# Side chains and binding in a thioredoxin minibinder

The target is thioredoxin from Bacteroidota.

Target sequence: MNNTDNKIQEIDSLTLLQFYAEWCYPCKMMMPVVNTLKNKLENWLNVHQVDVDEEQNMAIQYRVRAVPTFVVLKNNQEVWRNSGVLSENQLEEQLKALRWQVV

Starting minibinder sequence: SIYEYEAISEALKENGFSVEWKFEDGGYLVASKIRPDGIRVTFKIWREGRYFIAAVVDGDDFMAERATLDEVKELIREA

In silico complex, binder last:
Amino acid sequence: MNNTDNKIQEIDSLTLLQFYAEWCYPCKMMMPVVNTLKNKLENWLNVHQVDVDEEQNMAIQYRVRAVPTFVVLKNNQEVWRNSGVLSENQLEEQLKALRWQVV
Amino acid sequence: SIYEYEAISEALKENGFSVEWKFEDGGYLVASKIRPDGIRVTFKIWREGRYFIAAVVDGDDFMAERATLDEVKELIREA
Repeated sequence: MNNTDNKIQEIDSLTLLQFYAEWCYPCKMMMPVVNTLKNKLENWLNVHQVDVDEEQNMAIQYRVRAVPTFVVLKNNQEVWRNSGVLSENQLEEQLKALRWQVV
Repeated sequence: SIYEYEAISEALKENGFSVEWKFEDGGYLVASKIRPDGIRVTFKIWREGRYFIAAVVDGDDFMAERATLDEVKELIREA
């Protein structure tokens, strides 16, 4: 059985990459915000939290210099990014807007 | 080194920041300025191993970078 049945919601789904570091206090502020949205939007949002010190190749690939940095992918294509903290409402409204954007 | 902190402090002052040395938590610099657009920019800069951590508040933005001395100077010039 392939992943197709488990991925029915992939139509219009997004992946949020949250780049962070252990030395980054604003990153710690964002963890509960992202965890809340991960649960709230689980039907269409995939969340990957990336430690830039443990996954250096990933940080290099996305050219992440500052943390926290949020990168949103749709169909494996970057459609948005933001460096720095965001409120829960700001991040949620941005994710909802990007969900319906034509790539 | 103290030499590197003095270089950072000088770069901050040259770019219009007021600089304060803090002695808790192993020591760090705090610096701020108000740009012509009225937005306050604040740095907190300290050494971690062979690198510096530069945390910056710029209006509503709050982020941090690990940086070499030259990279810290660049962040200051661009702020």

Every structure and binding outcome here is a computed prediction, and none has been measured.

## Round 1: M63N and A64Y

The binder is altered by M63N and A64Y, both in strand 5. The starting design, our baseline, has no reliable placement on the target, so Met63 and Ala64 have no contacts to assign. The predicted grip is loosened, and the baseline stays. The variant cannot be placed either, which leaves the reason open.

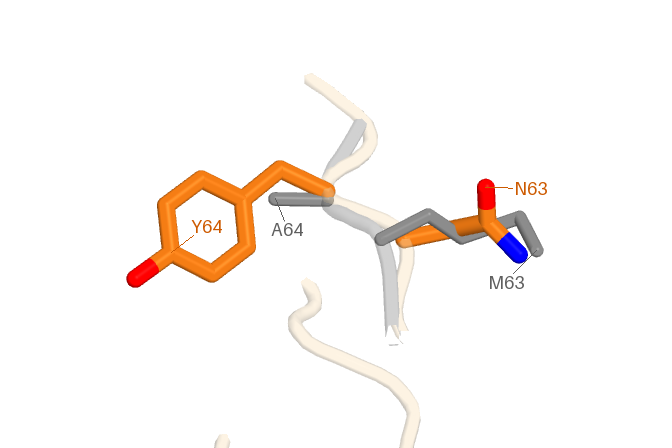
M63N and A64Y, with the old binder laid onto the new pose, old side chains gray and new ones orange; target residues, blue in close-ups, are too distant to appear. The close-ups each come from a single predicted structure, whose polar contacts are dashed; the text goes by what most predictions agree on, which may be fewer bonds.

## Round 2: F62N and R66E

In strand 5, F62N trades an aromatic ring for a small amide and R66E reverses a charge; neither old residue has known partners. Checked in silico, the pair looks like a downgrade and is dropped. No dependable complex emerges to explain why.

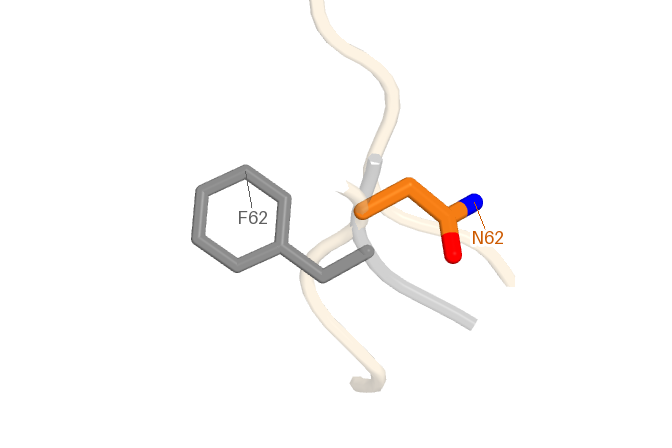
F62N, with the old binder laid onto the new pose and no target residue near enough to draw.

## Round 3: K44Y

K44Y puts an aromatic ring in strand 3 of the binder, replacing a lysine whose contacts are undefined. Predicted binding is down against the baseline, so Lys44 stays. The binder's position remains uncertain.

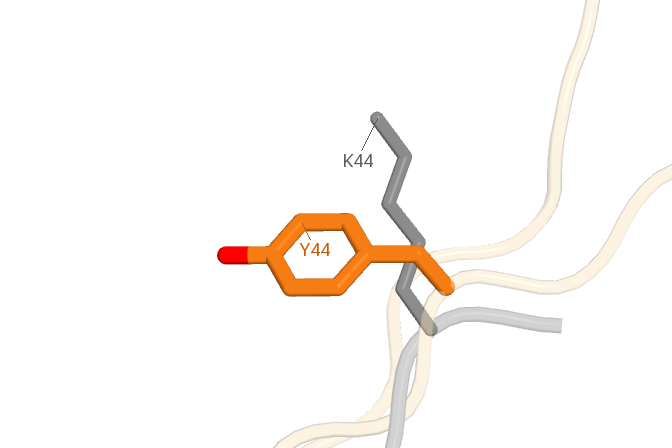
K44Y, with no target residue within drawing distance.

## Round 4: R66I

R66I replaces the binder's Arg66, still without assignable contacts, with a branched hydrophobic residue. The modelled outcome is a less stable complex, and the replacement is set aside. There is no trustworthy interface from which to infer a cause.

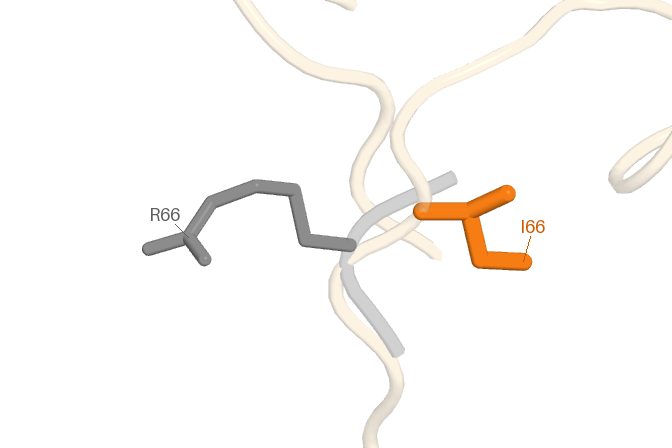
R66I, with the old binder overlaid on the new pose and no target residue nearby.

## Round 5: F62L

F62L keeps binder position 62 hydrophobic but removes its ring, whose partners are unresolved. The variant is predicted to bind less avidly than the baseline, so Phe62 stays. Hydrophobicity alone may not suffice here, although the docking is too uncertain to show why.

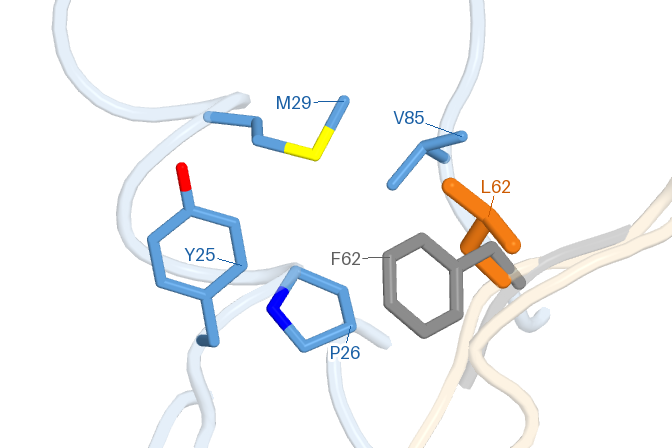
F62L, with target residues Tyr25, Pro26, Met29 and Val85.

## Round 6: A64L and E65P

The binder is altered by A64L and E65P, at strand 5 neighbours with no established contacts. Its grip is expected to loosen, and neither replacement is kept. Proline generally suits strands poorly, but the variant has no reliable placement and the two effects cannot be separated.

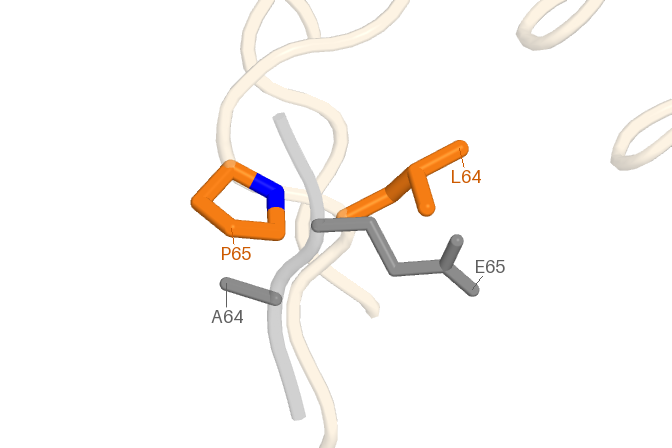
A64L and E65P, with the old binder laid onto the new pose and no target residue close enough to show.

## Round 7: E48Y

E48Y replaces a glutamate in strand 3, its contacts undefined, with tyrosine. Checked in silico, it looks like a large upgrade and becomes the baseline.

The binder now has a well-defined position, with its Tyr48 lying against Trp23 in a target loop. A broad ring probably covers the tryptophan better than a carboxylate can, helping to anchor the complex. With this placement, the binder's other contacts can be read too.

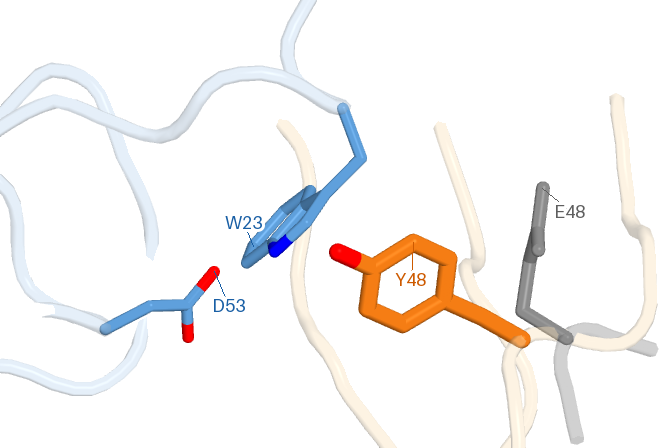
E48Y, with target residues Trp23 and Asp53.

## Round 8: F62L

F62L is now made alongside Tyr48. The binder's Phe62 rests against target Tyr25, Pro26, Met29 and Val85, and shares a backbone hydrogen bond with Val85. Predicted binding is down against the baseline, and Phe62 is retained.

Leu62 keeps the hydrogen bond and most of the packing but loses target Tyr25. Leucine has fallen short in both backgrounds, which suggests that the larger, flat ring covers this hydrophobic patch better.

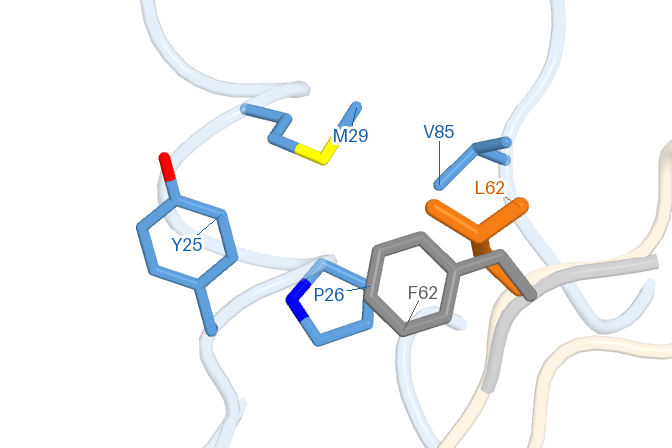
F62L beside Tyr25, Pro26, Met29 and Val85 of the target.

## Round 9: F62I and R66M

F62I changes the binder's ring on that same patch, while R66M replaces an arginine that lies along target Trp23 and forms a salt bridge with target Asp53. The predicted outcome is a greatly destabilized complex, so the baseline stands.

The variant no longer docks reliably. Isoleucine may fit the patch poorly, and methionine cannot form the salt bridge, but their shares of the loss are unknown.

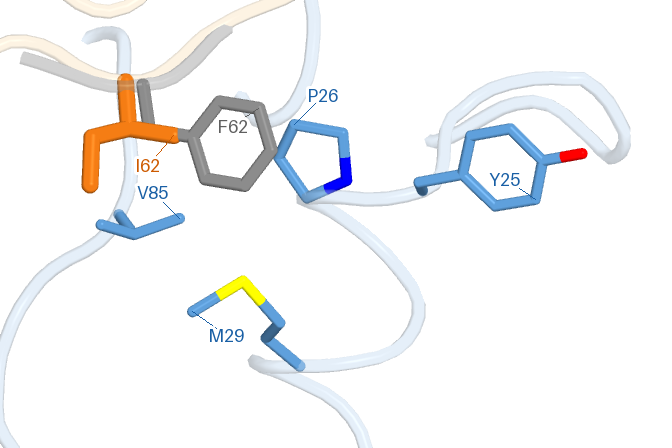
F62I, with target residues Tyr25, Pro26, Met29 and Val85.

## Round 10: F62E and A64W

F62E puts a charge where the binder's Phe62 meets the hydrophobic patch. A64W enlarges Ala64, which touches target Trp23 and pairs its backbone with that of target Val67. The variant is expected to bind less avidly than the baseline and is not kept.

Both backbone hydrogen bonds survive. Glu62 retains target Pro26 and Val85 but loses Tyr25 and Met29, while Trp64 spreads over target Trp23, Cys24, Tyr25 and Pro26. A carboxylate on a nonpolar surface may cost more than the added packing repays, or the tryptophan may itself crowd the site.

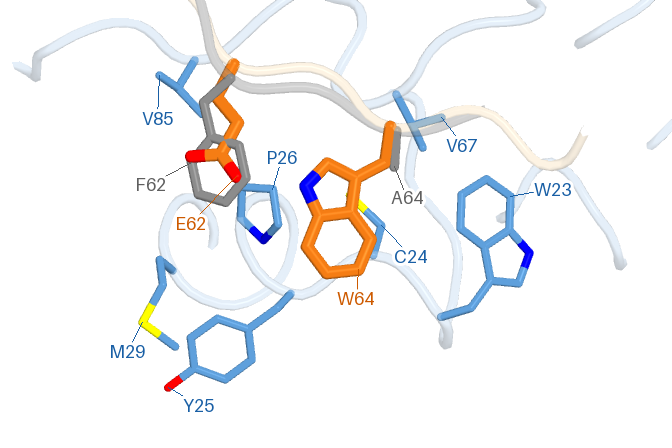
A64W and F62E, with target residues including Trp23, Tyr25, Pro26, Val67 and Val85.

## Round 11: A64V and R66P

The binder is altered by A64V and R66P. Both old residues touch target Trp23; Ala64 also bonds to target Val67, and Arg66 to target Asp53. The modelled grip is loosened sharply, and both replacements are discarded.

No dependable binding position remains. Proline removes the positive charge and may distort strand 5, while valine adds bulk where the backbones meet, so either could contribute.

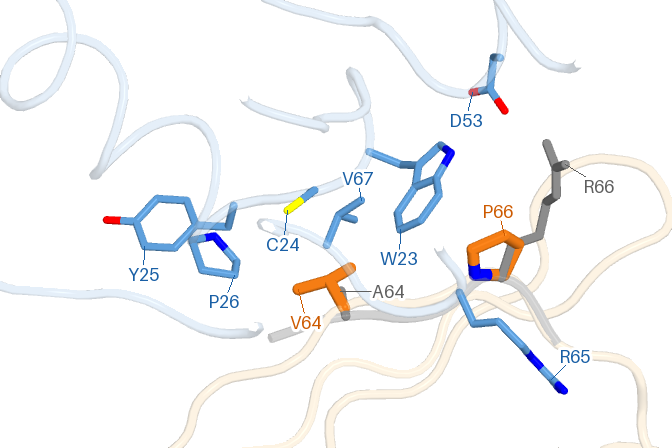
A64V and R66P, with the variant laid onto the earlier design's pose near target residues including Trp23, Asp53, Arg65 and Val67.

## Round 12: I53N and E65Q

I53N makes a polar residue of the binder's Ile53, which reaches from strand 4 to target Trp23. E65Q neutralizes its Glu65, which lies against target Arg65 and Ala66. Checked in silico, the pair looks like a severe downgrade, and the baseline is unchanged.

The variant's placement is uncertain. Losing hydrophobic cover for Trp23 is a plausible cause, although a contribution from E65Q cannot be excluded.

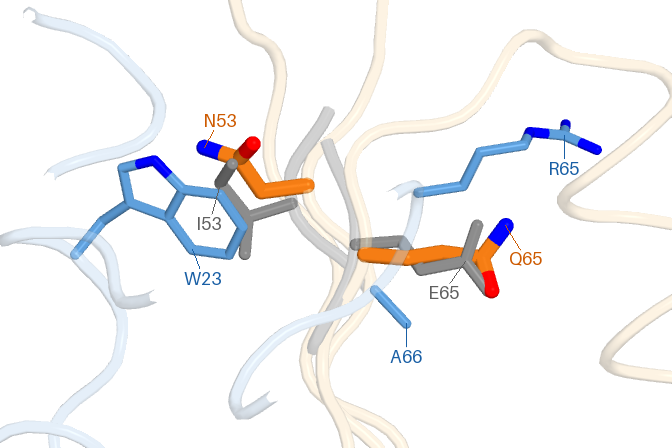
E65Q and I53N, with target residues Trp23, Arg65 and Ala66.

## Round 13: E71D

E71D shortens a glutamate in the binder's helix 2 that only grazes target Arg65. Computed binding is down against the baseline, so Glu71 stays.

Asp71 gains a salt bridge with that arginine, so the contacts do not explain the decline. In general, an added ion pair need not help, because both charges give up interactions with water to form it.

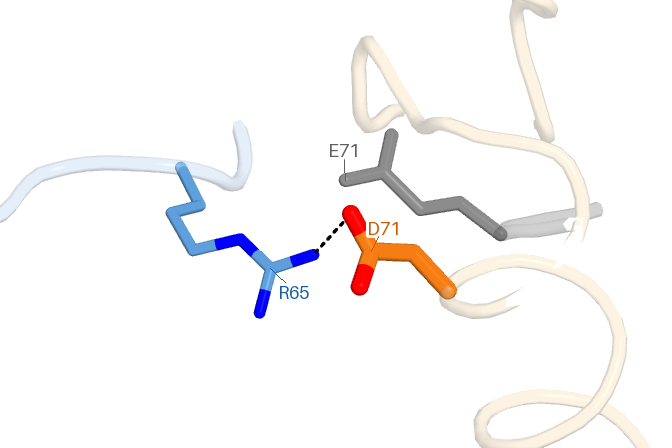
E71D, with target residue Arg65.

## Round 14: R66K

R66K preserves the positive charge of the binder's Arg66, which contacts target Trp23 and pairs with target Asp53. The predicted outcome is a more stable complex, and this variant becomes the baseline.

Lys66 has the same packing partner and the same salt bridge. Its slimmer tip may fit more easily, although the contacts alone do not distinguish the two residues.

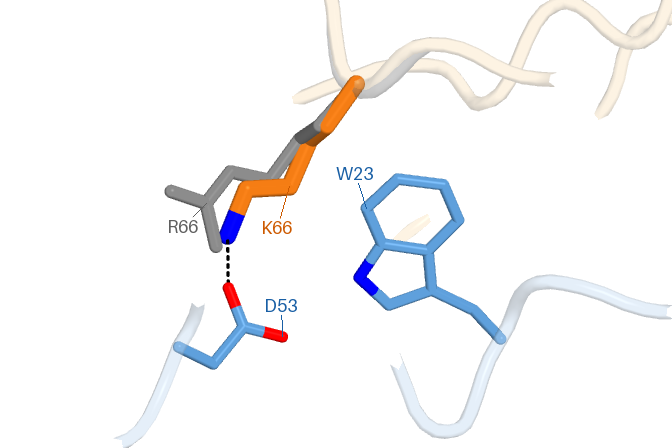
R66K, with target residues Trp23 and Asp53.

## Round 15: D61N and E65W

D61N and E65W each remove a negative charge from strand 5. The binder's Asp61 has no lasting contact, while its Glu65 lies against target Arg65 and Ala66 and, in this baseline, forms a salt bridge with that arginine. The variant is predicted to bind more avidly, and both replacements carry forward.

Asn61 brushes target Ser83, Gly84 and Val85. Trp65 gives up the salt bridge but still meets target Arg65 and Ala66. An aromatic face can lie favorably against arginine, and a neutral amide may approach the target backbone more easily than an acid. Neither replacement can take the credit alone.

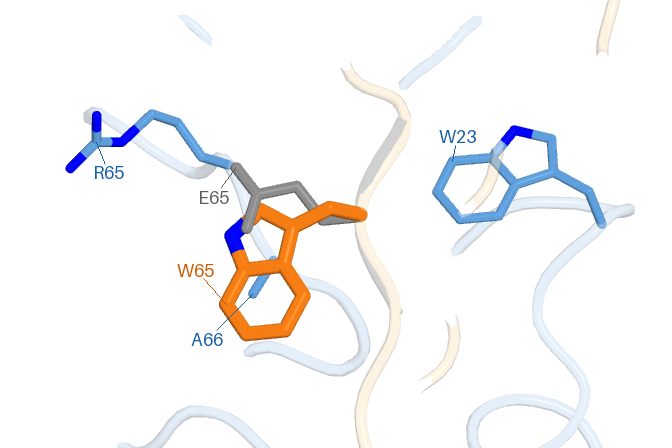
E65W, with target residues Trp23, Arg65 and Ala66.

## Round 16: W65Y

The binder is altered by W65Y, which shrinks the ring resting on target Arg65 and Ala66. Its predicted grip is tightened, and Tyr65 joins the baseline.

Tyrosine touches the same target residues, so the contacts give no clear reason. Perhaps the smaller ring offers enough aromatic surface while sitting more comfortably against this loop.

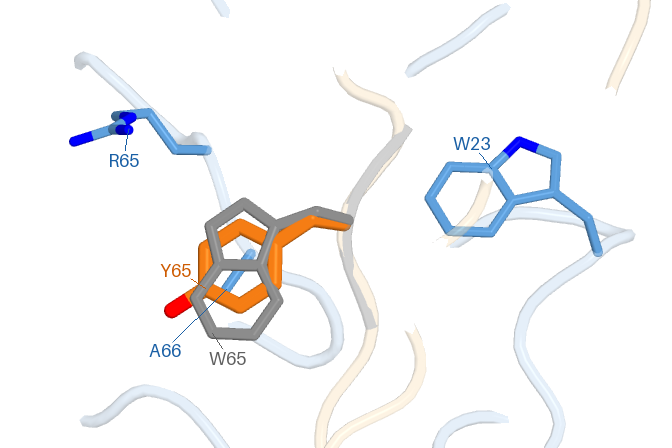
W65Y, with target residues Trp23, Arg65 and Ala66.

## Round 17: I53M

I53M exchanges the binder's branched Ile53, which sits against target Trp23, for a longer, flexible side chain. Checked in silico, it looks like a large downgrade, so Ile53 stays.

Met53 still touches the tryptophan, but the binder's Tyr48 and Ala64 both lose contact with it. Isoleucine's compact shape probably lets these residues gather around the ring together. A replacement can thus keep its own contact while disrupting those of its neighbours.

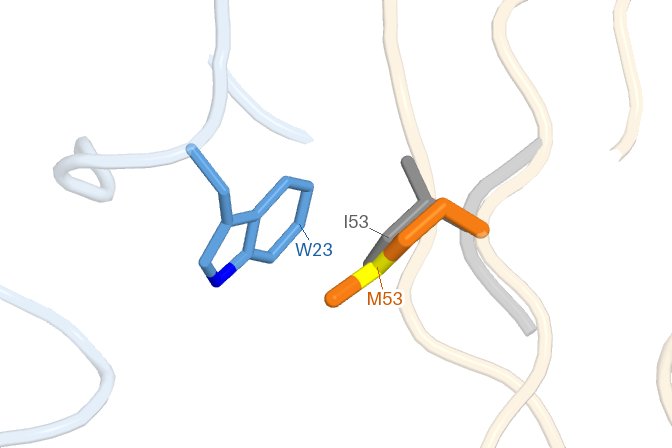
I53M, with target residue Trp23.

## The resulting design and what the target favors

The best design overall comes from round 16. It differs from the start by E48Y, D61N, E65Y and R66K, and is predicted to bind far better, with a confidently modelled interface.

Final sequence: SIYEYEAISEALKENGFSVEWKFEDGGYLVASKIRPDGIRVTFKIWRYGRYFIAAVVDGDNFMAYKATLDEVKELIREA

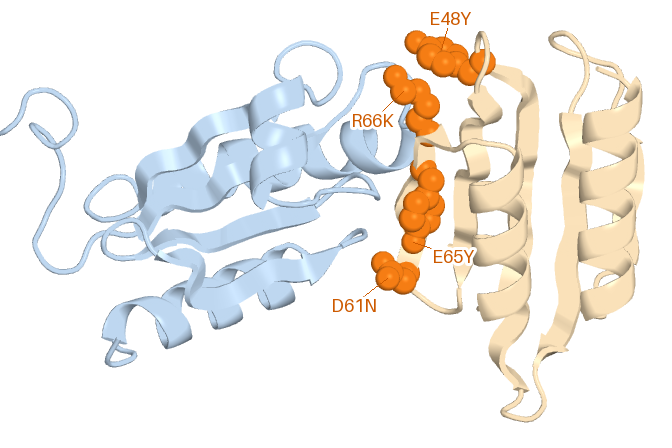
The whole final complex, with the target pale blue, the binder pale orange and the side chains that differ from the start as orange spheres.

The predictions favor a binder that fits closely around target Trp23, using Tyr48, Ile53, Ala64 and Lys66. Tyrosine at binder position 48 brings the largest predicted gain, and position 53 seems to need a compact, branched hydrophobic side chain. Position 66 favors a positive charge that reaches target Asp53, with lysine ahead of arginine. Alanine remains the choice at 64, although larger residues appear only alongside other replacements.

Binder strand 5 carries the rest of the interface, with backbone hydrogen bonds from Phe62 to target Val85 and from Ala64 to target Val67. The models favor phenylalanine at 62, over target Pro26, Met29 and Val85, and an aromatic residue at 65, preferably tyrosine, against target Arg65 and Ala66. In the final model, the binder's Met63 lies against target Ala66, Ser83 and Gly84, and its Asn61 hydrogen-bonds to the backbone of target Ser83 and Val85, though neither position is varied alone.

The predictions argue against losing the ring at binder position 62, placing methionine at 53 or shortening Glu71. Paired replacements also caution, less directly, against proline in strand 5 and a polar residue at 53.